The target was a zinc-ribbon domain containing protein from Betaproteobacteria.

Target sequence: MTISIDRSQWCRRSQRTTGHYDEDATEYEGIRCKCRLCTRSFVFTAEEQKNAYEVEKRFVWYLPKHCKECASHRESIEEPTKASRQEEGVSLNPVSC

Starting nanobody (VHH), numbered sequentially along the chain: QVQLQESGGGSVQPGGSLTLSCAASGYSSSNRISGWFRQAPGKENEGVAAIDIKTGYTTYADSVKGRFTISRDNAKDTVYLRMNSLKPEDTAIYYCASIVFDRRTGRATEYWGQGTQVTVSS

Predicted complex (target, then binder):
């Protein structure tokens, strides 16, 4: 089963770049990432990418820093006004959509 | 293995200019996003500017927009940050970073340099 890229659903800023994809890419493919908290490899799936970029309108350079299990623990401890903690990493995307 | 080396830091007076360089070696992939972060004393890391090496698309933090310019020279595998109209608030250690996406393995890997100091004071 393939997960198609609909660039018209990307946020406006994302439409001006290719992100992690070739300019002519038509389908999302899983991206293997390393969790900054547990250090295990995990996959940012094609379905998760479509949801992140087309539904949630995250900038197309976004990649998750944590696997799902570690991310769920972070969501239960929310401190949105505090400065980012060092173990969470730093995004190379200084702007959002 | 990718290695990043920053250079070009130093001390300048307010209103001055500096250009930082980030030389990369060991690339085997064509897809990467490179950029600059900075960390001031007592503050968290802050993204400053980033560039898509393949397309040349750039992004900037609001605090530096109009003053800083990120660029690349793909023949030298080097990314530059030209900093004009420097303010005391720009004082920080500046780090080069890259996210490299390897299409053959599907892996995204983040690389960081050692940092270079920029000091803006009268």
């Amino acid at each position: 089963m393939t997960i198609s890229i609909d660039r018209s659903q990307w946020c406006r800023r994302s439409q001006r770049t290719t992100g992690h994809y070739d300019e002519d890419a038509t389908e999302y493919e899983g991206i293997r990432c390393k969790c900054r908290l547990c250090t295990r490899s995990f996959v940012f799936t094609a379905e998760e990418q479509k949801n992140a970029y087309e539904v949630e309108k995250r900038f197309v350079w976004y990649l998750p820093k944590h696997c799902k299990e570690c991310a769920s623990h972070r969501e239960s401890i929310e401190e949105p006004t505090k400065a980012s903690r060092q173990e969470e990493g730093v995004s190379l995307n200084p702007v959002s959509c | 293995q990718v290695q990043l080396q920053e250079s070009g830091g130093g001390s300048v007076q307010p209103g001055g200019s500096l250009t930082l360089s980030c030389a990369a070696s060991g690339y085997s992939s064509s897809n990467r996003i490179s950029g600059w972060f900075r960390q001031a004393p007592g503050k968290e890391n802050e993204g400053v500017a980033a560039i898509d090496i393949k397309t040349g698309y750039t992004t900037y933090a609001d605090s530096v927009k109009g003053r800083f310019t990120i660029s690349r020279d793909n023949a030298k595998d080097t990314v530059y940050l030209r900093m004009n109209s420097l303010k005391p608030e720009d004082t920080a250690i500046y780090y080069c970073a890259s996210i490299v996406f390897d299409r053959r393995t599907g892996r995204a890997t983040e690389y960081w340099g050692q940092g270079t100091q920029v000091t803006v004071s009268s």

All structures and binding outcomes described here were computed rather than measured.

The first mutant carried D52L, in the binder's CDR2, where the aspartate had hydrogen-bonded to the target's T17 and rested against its W61. After this substitution, predicted affinity was far lower, and the starting design remained the incumbent, the best design so far. The mutant could not be placed reliably on the target. Leucine's side chain cannot hydrogen-bond, and its greasy branches may have suited this partly polar site poorly.

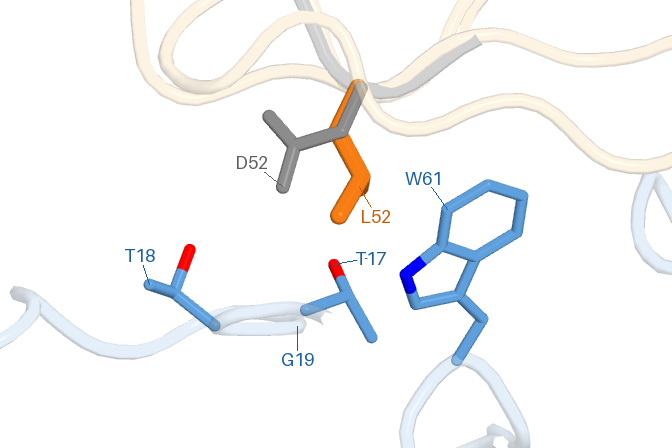
D52L near target T17, T18, G19 and W61, with the mutant laid onto the earlier pose; in close-ups the old side chain is gray, the new one orange and target residues blue. In every panel, a dashed line is a polar contact in that particular model; the text goes by what most predictions agree on, which may be fewer bonds.

R107E reversed a charge in CDR3, where the arginine had lain against the target's R32, placing positive charges close together. Against the incumbent, the computed outcome was flat, and the substitution was dropped. Glutamate still touched R32 but formed no salt bridge, which may explain why removing the apparent repulsion achieved little. Elsewhere, binder I99 reached target L63, and binder D52 lost its hydrogen bond to T17.

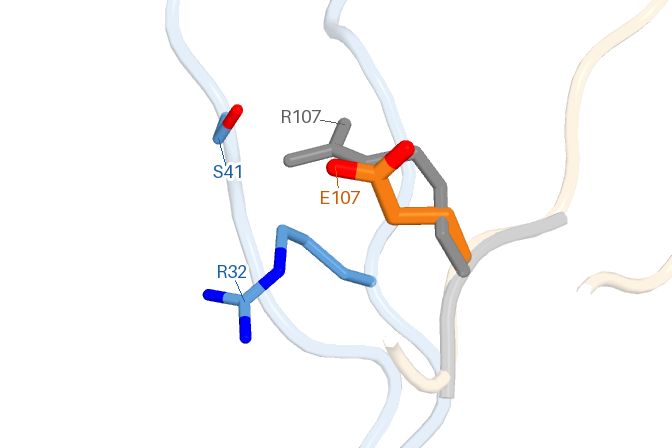
R107E beside target R32 and S41.

A108P replaced a CDR3 alanine whose backbone had hydrogen-bonded to the backbone of the target's R32. This mutant's predicted engagement with the target faded, so it was set aside. A backbone bond to R32 survived, but the pose shifted and binder Y57 left target T17. Proline restricts the backbone and lacks an amide hydrogen, so it probably fitted awkwardly against a target strand.

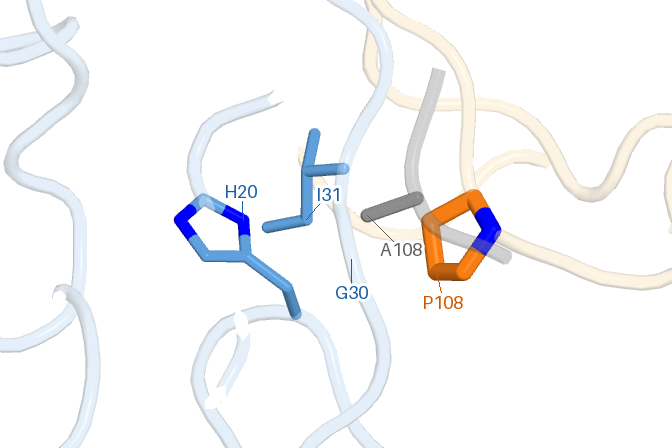
A108P near target H20, G30 and I31, with the old binder laid onto the new pose.

R107K exchanged the binder arginine lying against target R32 for another positive residue. Relative to the incumbent, it made the modelled interaction neither stronger nor weaker, and it was not kept. Lysine only grazed R32. Together with the glutamate result, this suggested that the side-chain contact contributed little.

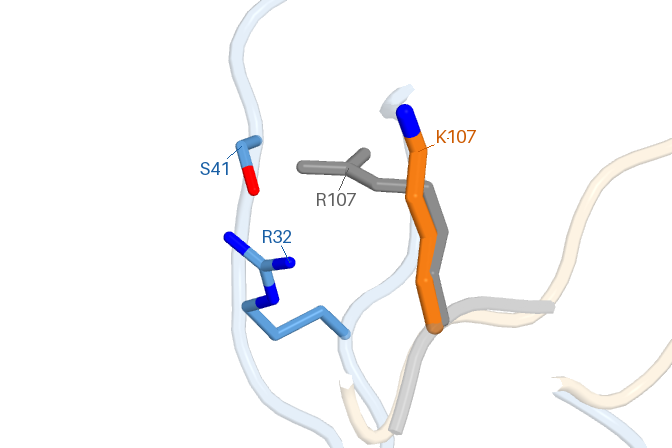
R107K beside target R32 and S41.

I33M changed a CDR1 isoleucine that had rested against the target's W61. The mutant's affinity was estimated to be close to that of the incumbent, which stayed in place. The longer, more flexible methionine reached target F59 and L92 as well as W61. However, binder A50 and Y57 lost contact with W61, and binder K54 lost its salt bridge to target D22. Gains and losses may have cancelled.

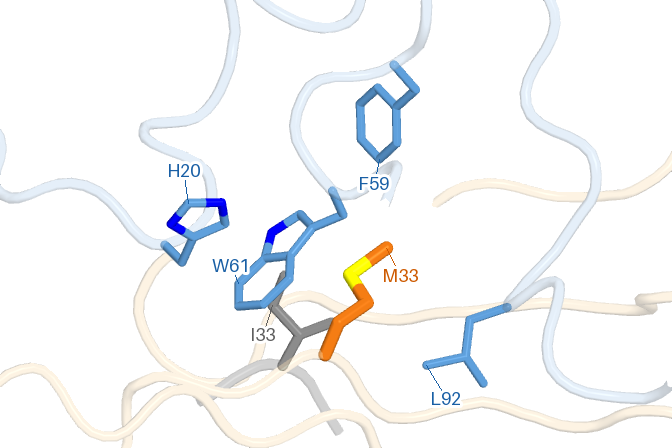
I33M among target H20, F59, W61 and L92.

D52N put an amide in place of the binder carboxylate that had bonded to target T17 and touched W61. Predicted affinity was far lower than the incumbent's, and the mutant was discarded. No dependable pose emerged. Asparagine is nearly the same shape as aspartate, so the loss of charge, or the exchange of an acceptor oxygen for a donor group, may have mattered.

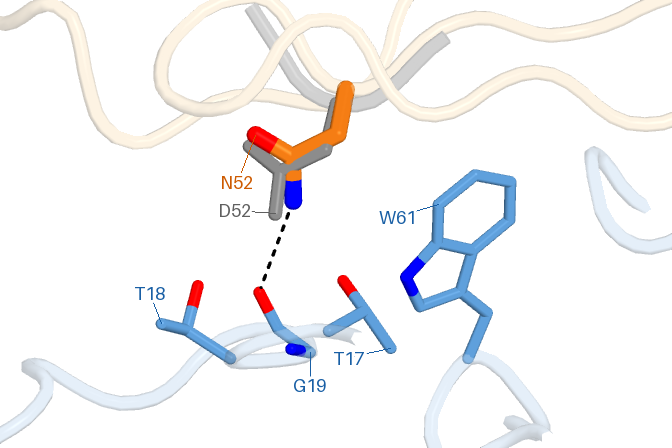
D52N near target T17, T18, G19 and W61.

I33G removed the binder side chain that had leaned on target W61. After this substitution, computed affinity was far lower, and the incumbent stood. The mutant's position on the target was uncertain. Since methionine had been tolerated, the likely requirement was hydrophobic bulk beside the tryptophan, although glycine could also have loosened CDR1.

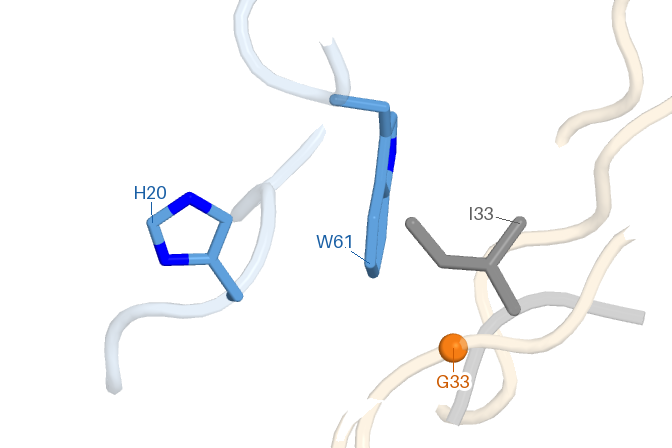
I33G near target H20 and W61.

D52S shortened the binder residue that had contacted target T17 and W61. The computed outcome was flat against the incumbent, and serine was not adopted. It only brushed W61, while binder I99 gained contact with target L63. Negative charge was therefore not essential at position 52. Perhaps a small hydroxyl could be accommodated where the larger neutral leucine and asparagine could not, though the contacts did not settle this.

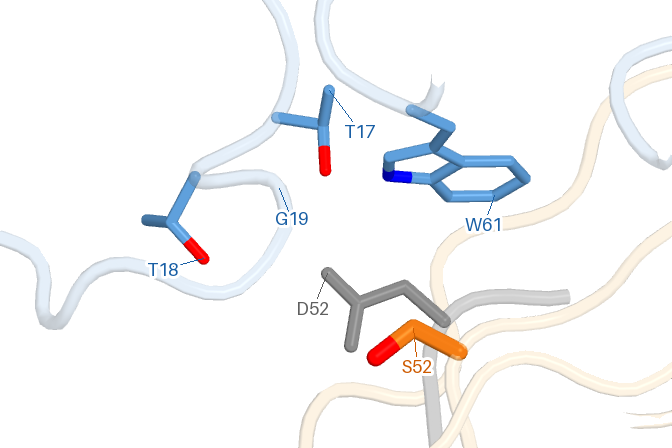
D52S near target T17, T18, G19 and W61.

G106R added a side chain in CDR3, where glycine had made only a backbone-to-backbone hydrogen bond with target R32. Predicted engagement intensified, and this mutant became the incumbent. Arginine kept that bond, lay along target E29, formed a salt bridge with it, and hydrogen-bonded to the backbone of E29 and G30. Binder I33 also gained contact with target L92. The improvement probably came from a long, positive hydrogen-bond donor reaching an acidic loop without disturbing the backbone pairing.

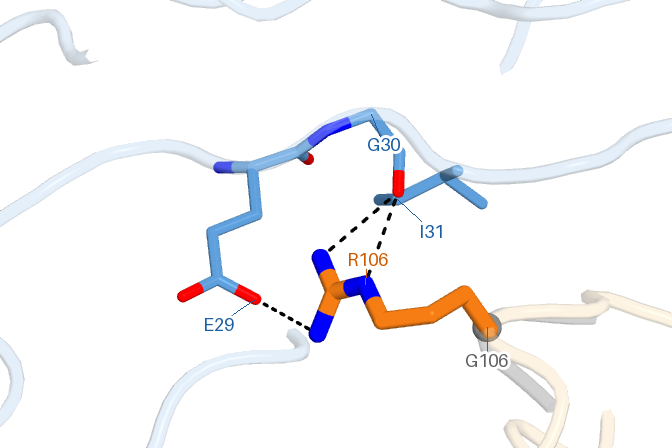
G106R beside target E29, G30 and I31.

R107E was then tested on the G106R background, where binder R107 lay against target R32 and also hydrogen-bonded to target S41. It made the predicted interaction neither stronger nor weaker, and arginine stayed. Glutamate retained the R32 contact but lost the S41 bond, while binder A97 touched target L92. Once again, placing opposite charges near each other had not produced a salt bridge.

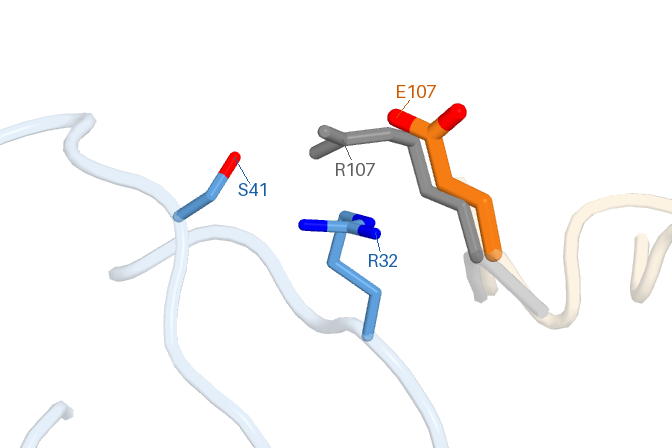
R107E on the G106R background, beside target R32 and S41.

I99V trimmed a CDR3 isoleucine that had touched the target's L63 and L92. Affinity was estimated to be close to the incumbent's, and the substitution was left behind. Valine held L92 but no longer reached L63, and binder I33 also lost contact with L92. A slightly smaller branched hydrophobe apparently sufficed.

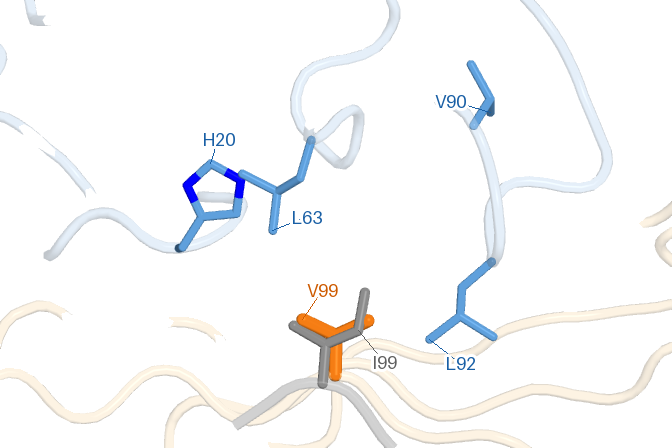
I99V among target H20, L63, V90 and L92.

D52E lengthened the CDR2 acid by one methylene; in the incumbent, the aspartate's only contact had been with target W61. Predicted affinity was higher, and the mutant carrying both G106R and D52E became the incumbent. Glutamate lay against target T17 and W61, and hydrogen-bonded to T18, W61 and the backbone of T18 and G19. The extra reach probably brought the carboxylate to donors that aspartate could not use well. Given the leucine, asparagine and serine results, the precise placement of polar groups seemed to matter more than polarity alone.

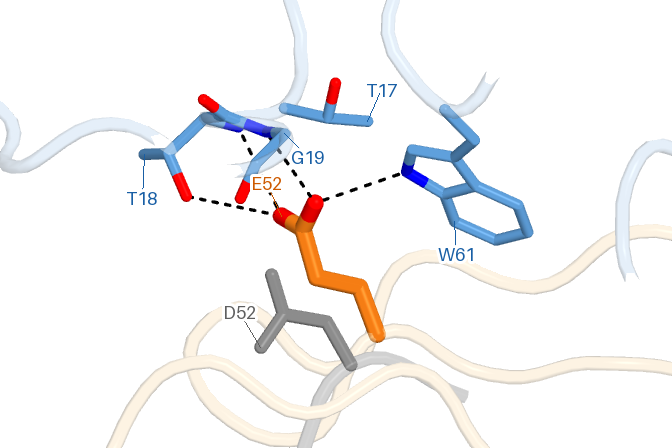
D52E among target T17, T18, G19 and W61.

F101Y added a hydroxyl to a CDR3 ring that had rested against target H20 and I31. After the substitution, predicted affinity was about the same, and phenylalanine was retained. Tyrosine kept both neighbours, but its hydroxyl gained no bond to the target. Binder R106 lost its close fit against target E29 and its bonds to the backbone of E29 and G30, suggesting that these were not individually decisive.

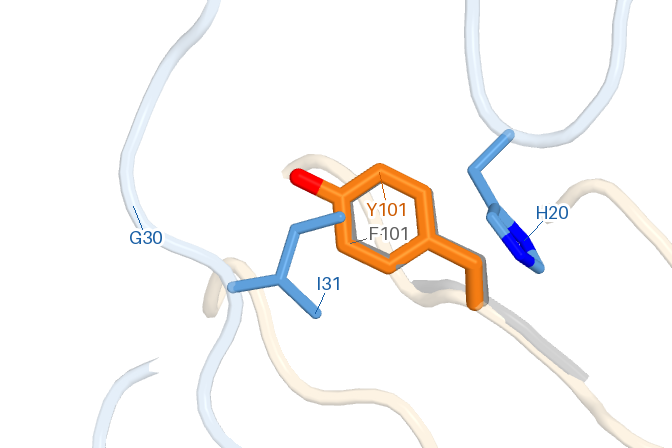
F101Y beside target H20, G30 and I31.

F101M replaced the same binder ring, beside target H20 and I31, with a flexible chain. The computed outcome was flat, leaving the incumbent unchanged. Methionine touched the same residues; elsewhere, binder T59 met target F59, and binder K65 approached the similarly charged target R13. Position 101 seemed to need a sizeable nonpolar surface, but not necessarily an aromatic one.

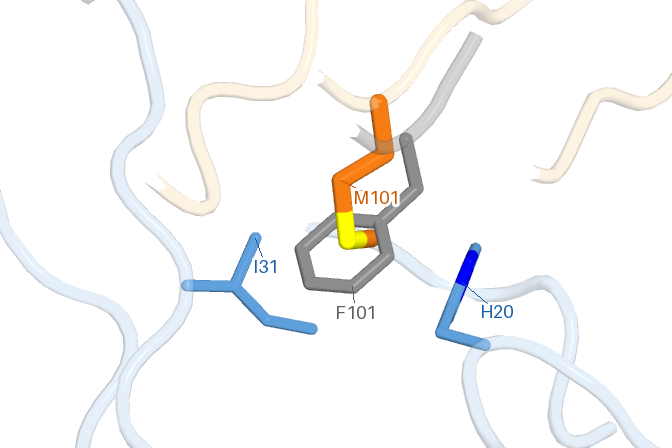
F101M beside target H20 and I31.

I99P placed proline in CDR3, where the incumbent's isoleucine had contacted target L92. Predicted engagement faded, and the mutant was dropped. Proline touched target V90 instead. Binder I33 lost L92 and binder T59 lost target V95, although binder N31 gained a hydrogen bond to target D22. Valine had kept position 99 on L92 at no clear cost, so the loss of that contact, or proline's constraint on the backbone, was a plausible cause.

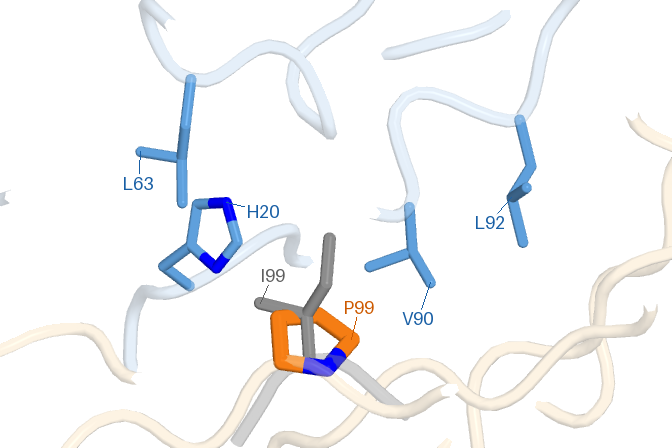
I99P among target H20, L63, V90 and L92.

E110R reversed the charge of a CDR3 glutamate that had formed a salt bridge with target R36. Relative to the incumbent, the modelled interaction was neither stronger nor weaker, and glutamate stayed. The new arginine sat near the positive R36 but hydrogen-bonded to the backbone of target L63. That bond may have compensated, or the original salt bridge may have been worth little.

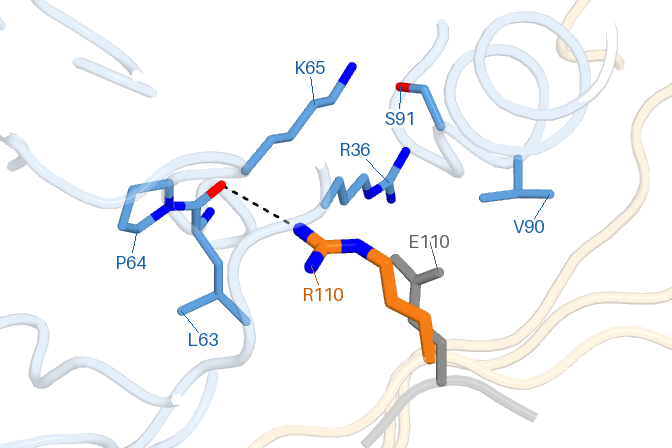
E110R near target R36, L63, P64, K65, V90 and S91.

Y57Q removed a CDR2 ring that had hydrogen-bonded to target R13 and lain against R16, T17, F59 and W61. Affinity was estimated to be close to the incumbent's, and the substitution was not carried forward. Glutamine kept only R16 and T17. Binder T59 took up a hydrogen bond to R13 while losing target V95, and binder E44 touched target K82. These rearrangements may have offset the lost aromatic contacts; a residue with many neighbours had proved replaceable in the prediction.

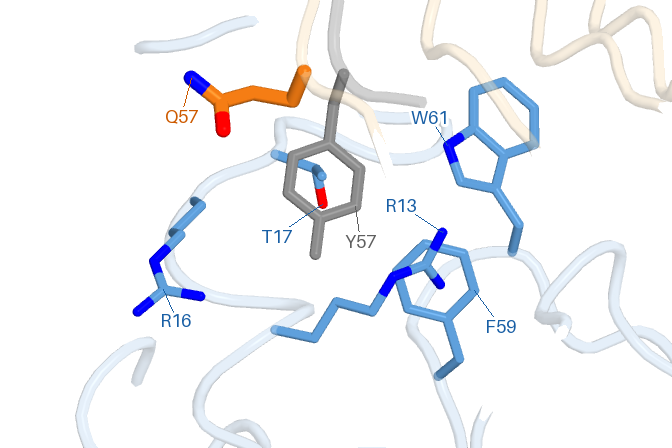
Y57Q among target R13, R16, T17, F59 and W61.

N31I changed a CDR1 asparagine that had only skimmed target H20, Y21 and D22. Computed affinity appeared the same as the incumbent's, so asparagine remained. Isoleucine made no consistent contact with the target. The salt bridge to target D22 passed from binder K54 to the binder's own R32, and position 31 itself seemed peripheral.

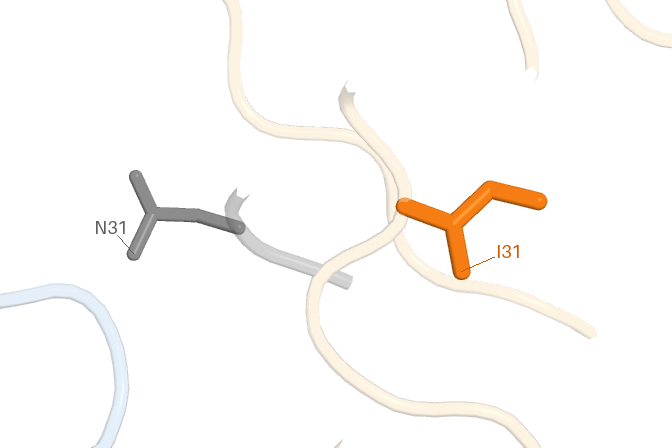
N31I, with the old binder laid onto the new pose and no target residue close enough to be drawn.

A108E introduced a larger, charged side chain at the CDR3 alanine whose backbone had paired with target R32. After this substitution, predicted affinity was far lower, and the incumbent was kept. Glutamate preserved the backbone bond and pressed against target I31, C33 and L63, but the pose shifted. Binder A50 lost target W61, and binder Y57 lost both F59 and W61. A carboxylate was probably costly among these largely nonpolar neighbours. As with proline, keeping a backbone bond had not been enough to hold the pose.

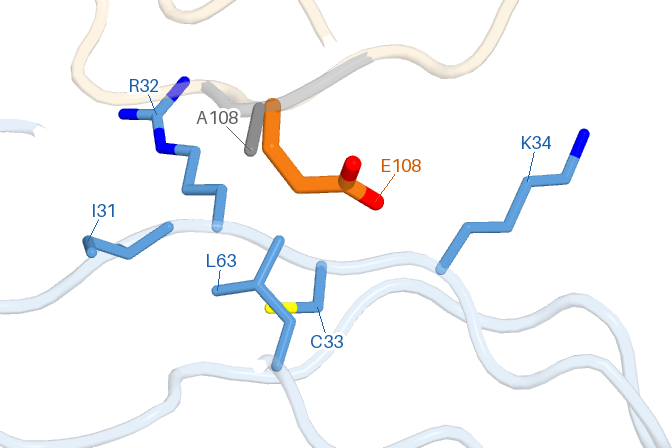
A108E among target I31, R32, C33, K34 and L63.

The best design overall carried G106R and D52E. Its predicted binding was far better than that of the starting nanobody, and its interface was modelled with confidence.

Final sequence: QVQLQESGGGSVQPGGSLTLSCAASGYSSSNRISGWFRQAPGKENEGVAAIEIKTGYTTYADSVKGRFTISRDNAKDTVYLRMNSLKPEDTAIYYCASIVFDRRTRRATEYWGQGTQVTVSS

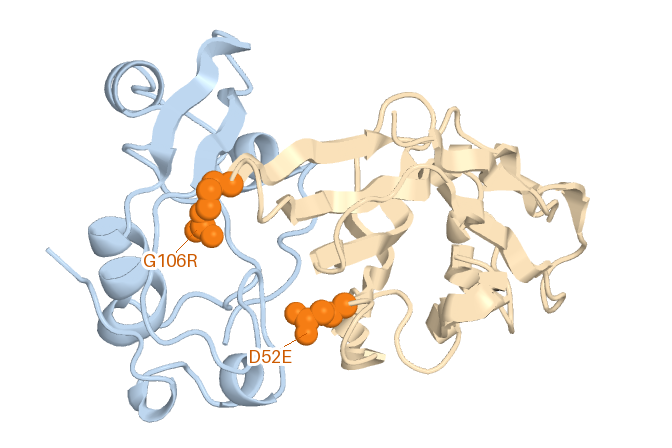
The whole final complex, with the target pale blue, the binder pale orange and the side chains that differ from the start as orange spheres.

Taken together, the predictions favored a hydrophobic contact around target W61 and L92, supported by well-placed polar groups. At binder position 33, isoleucine or methionine served, and at position 99, isoleucine or valine. Position 52 did best with glutamate, long enough to hydrogen-bond to the target's T18, G19 and W61. In CDR3, the predictions favored backbone pairing of positions 106 and 108 with target R32, with arginine at 106 reaching target E29 and a small alanine at 108. Position 101 accepted phenylalanine, tyrosine or methionine against target H20 and I31.

The substitutions tried at binder positions 31, 57, 107 and 110 made little predicted difference, even when they reversed a charge. Those to avoid, according to the predictions, were leucine or asparagine at 52, glycine at 33, proline at 99, and proline or glutamate at 108.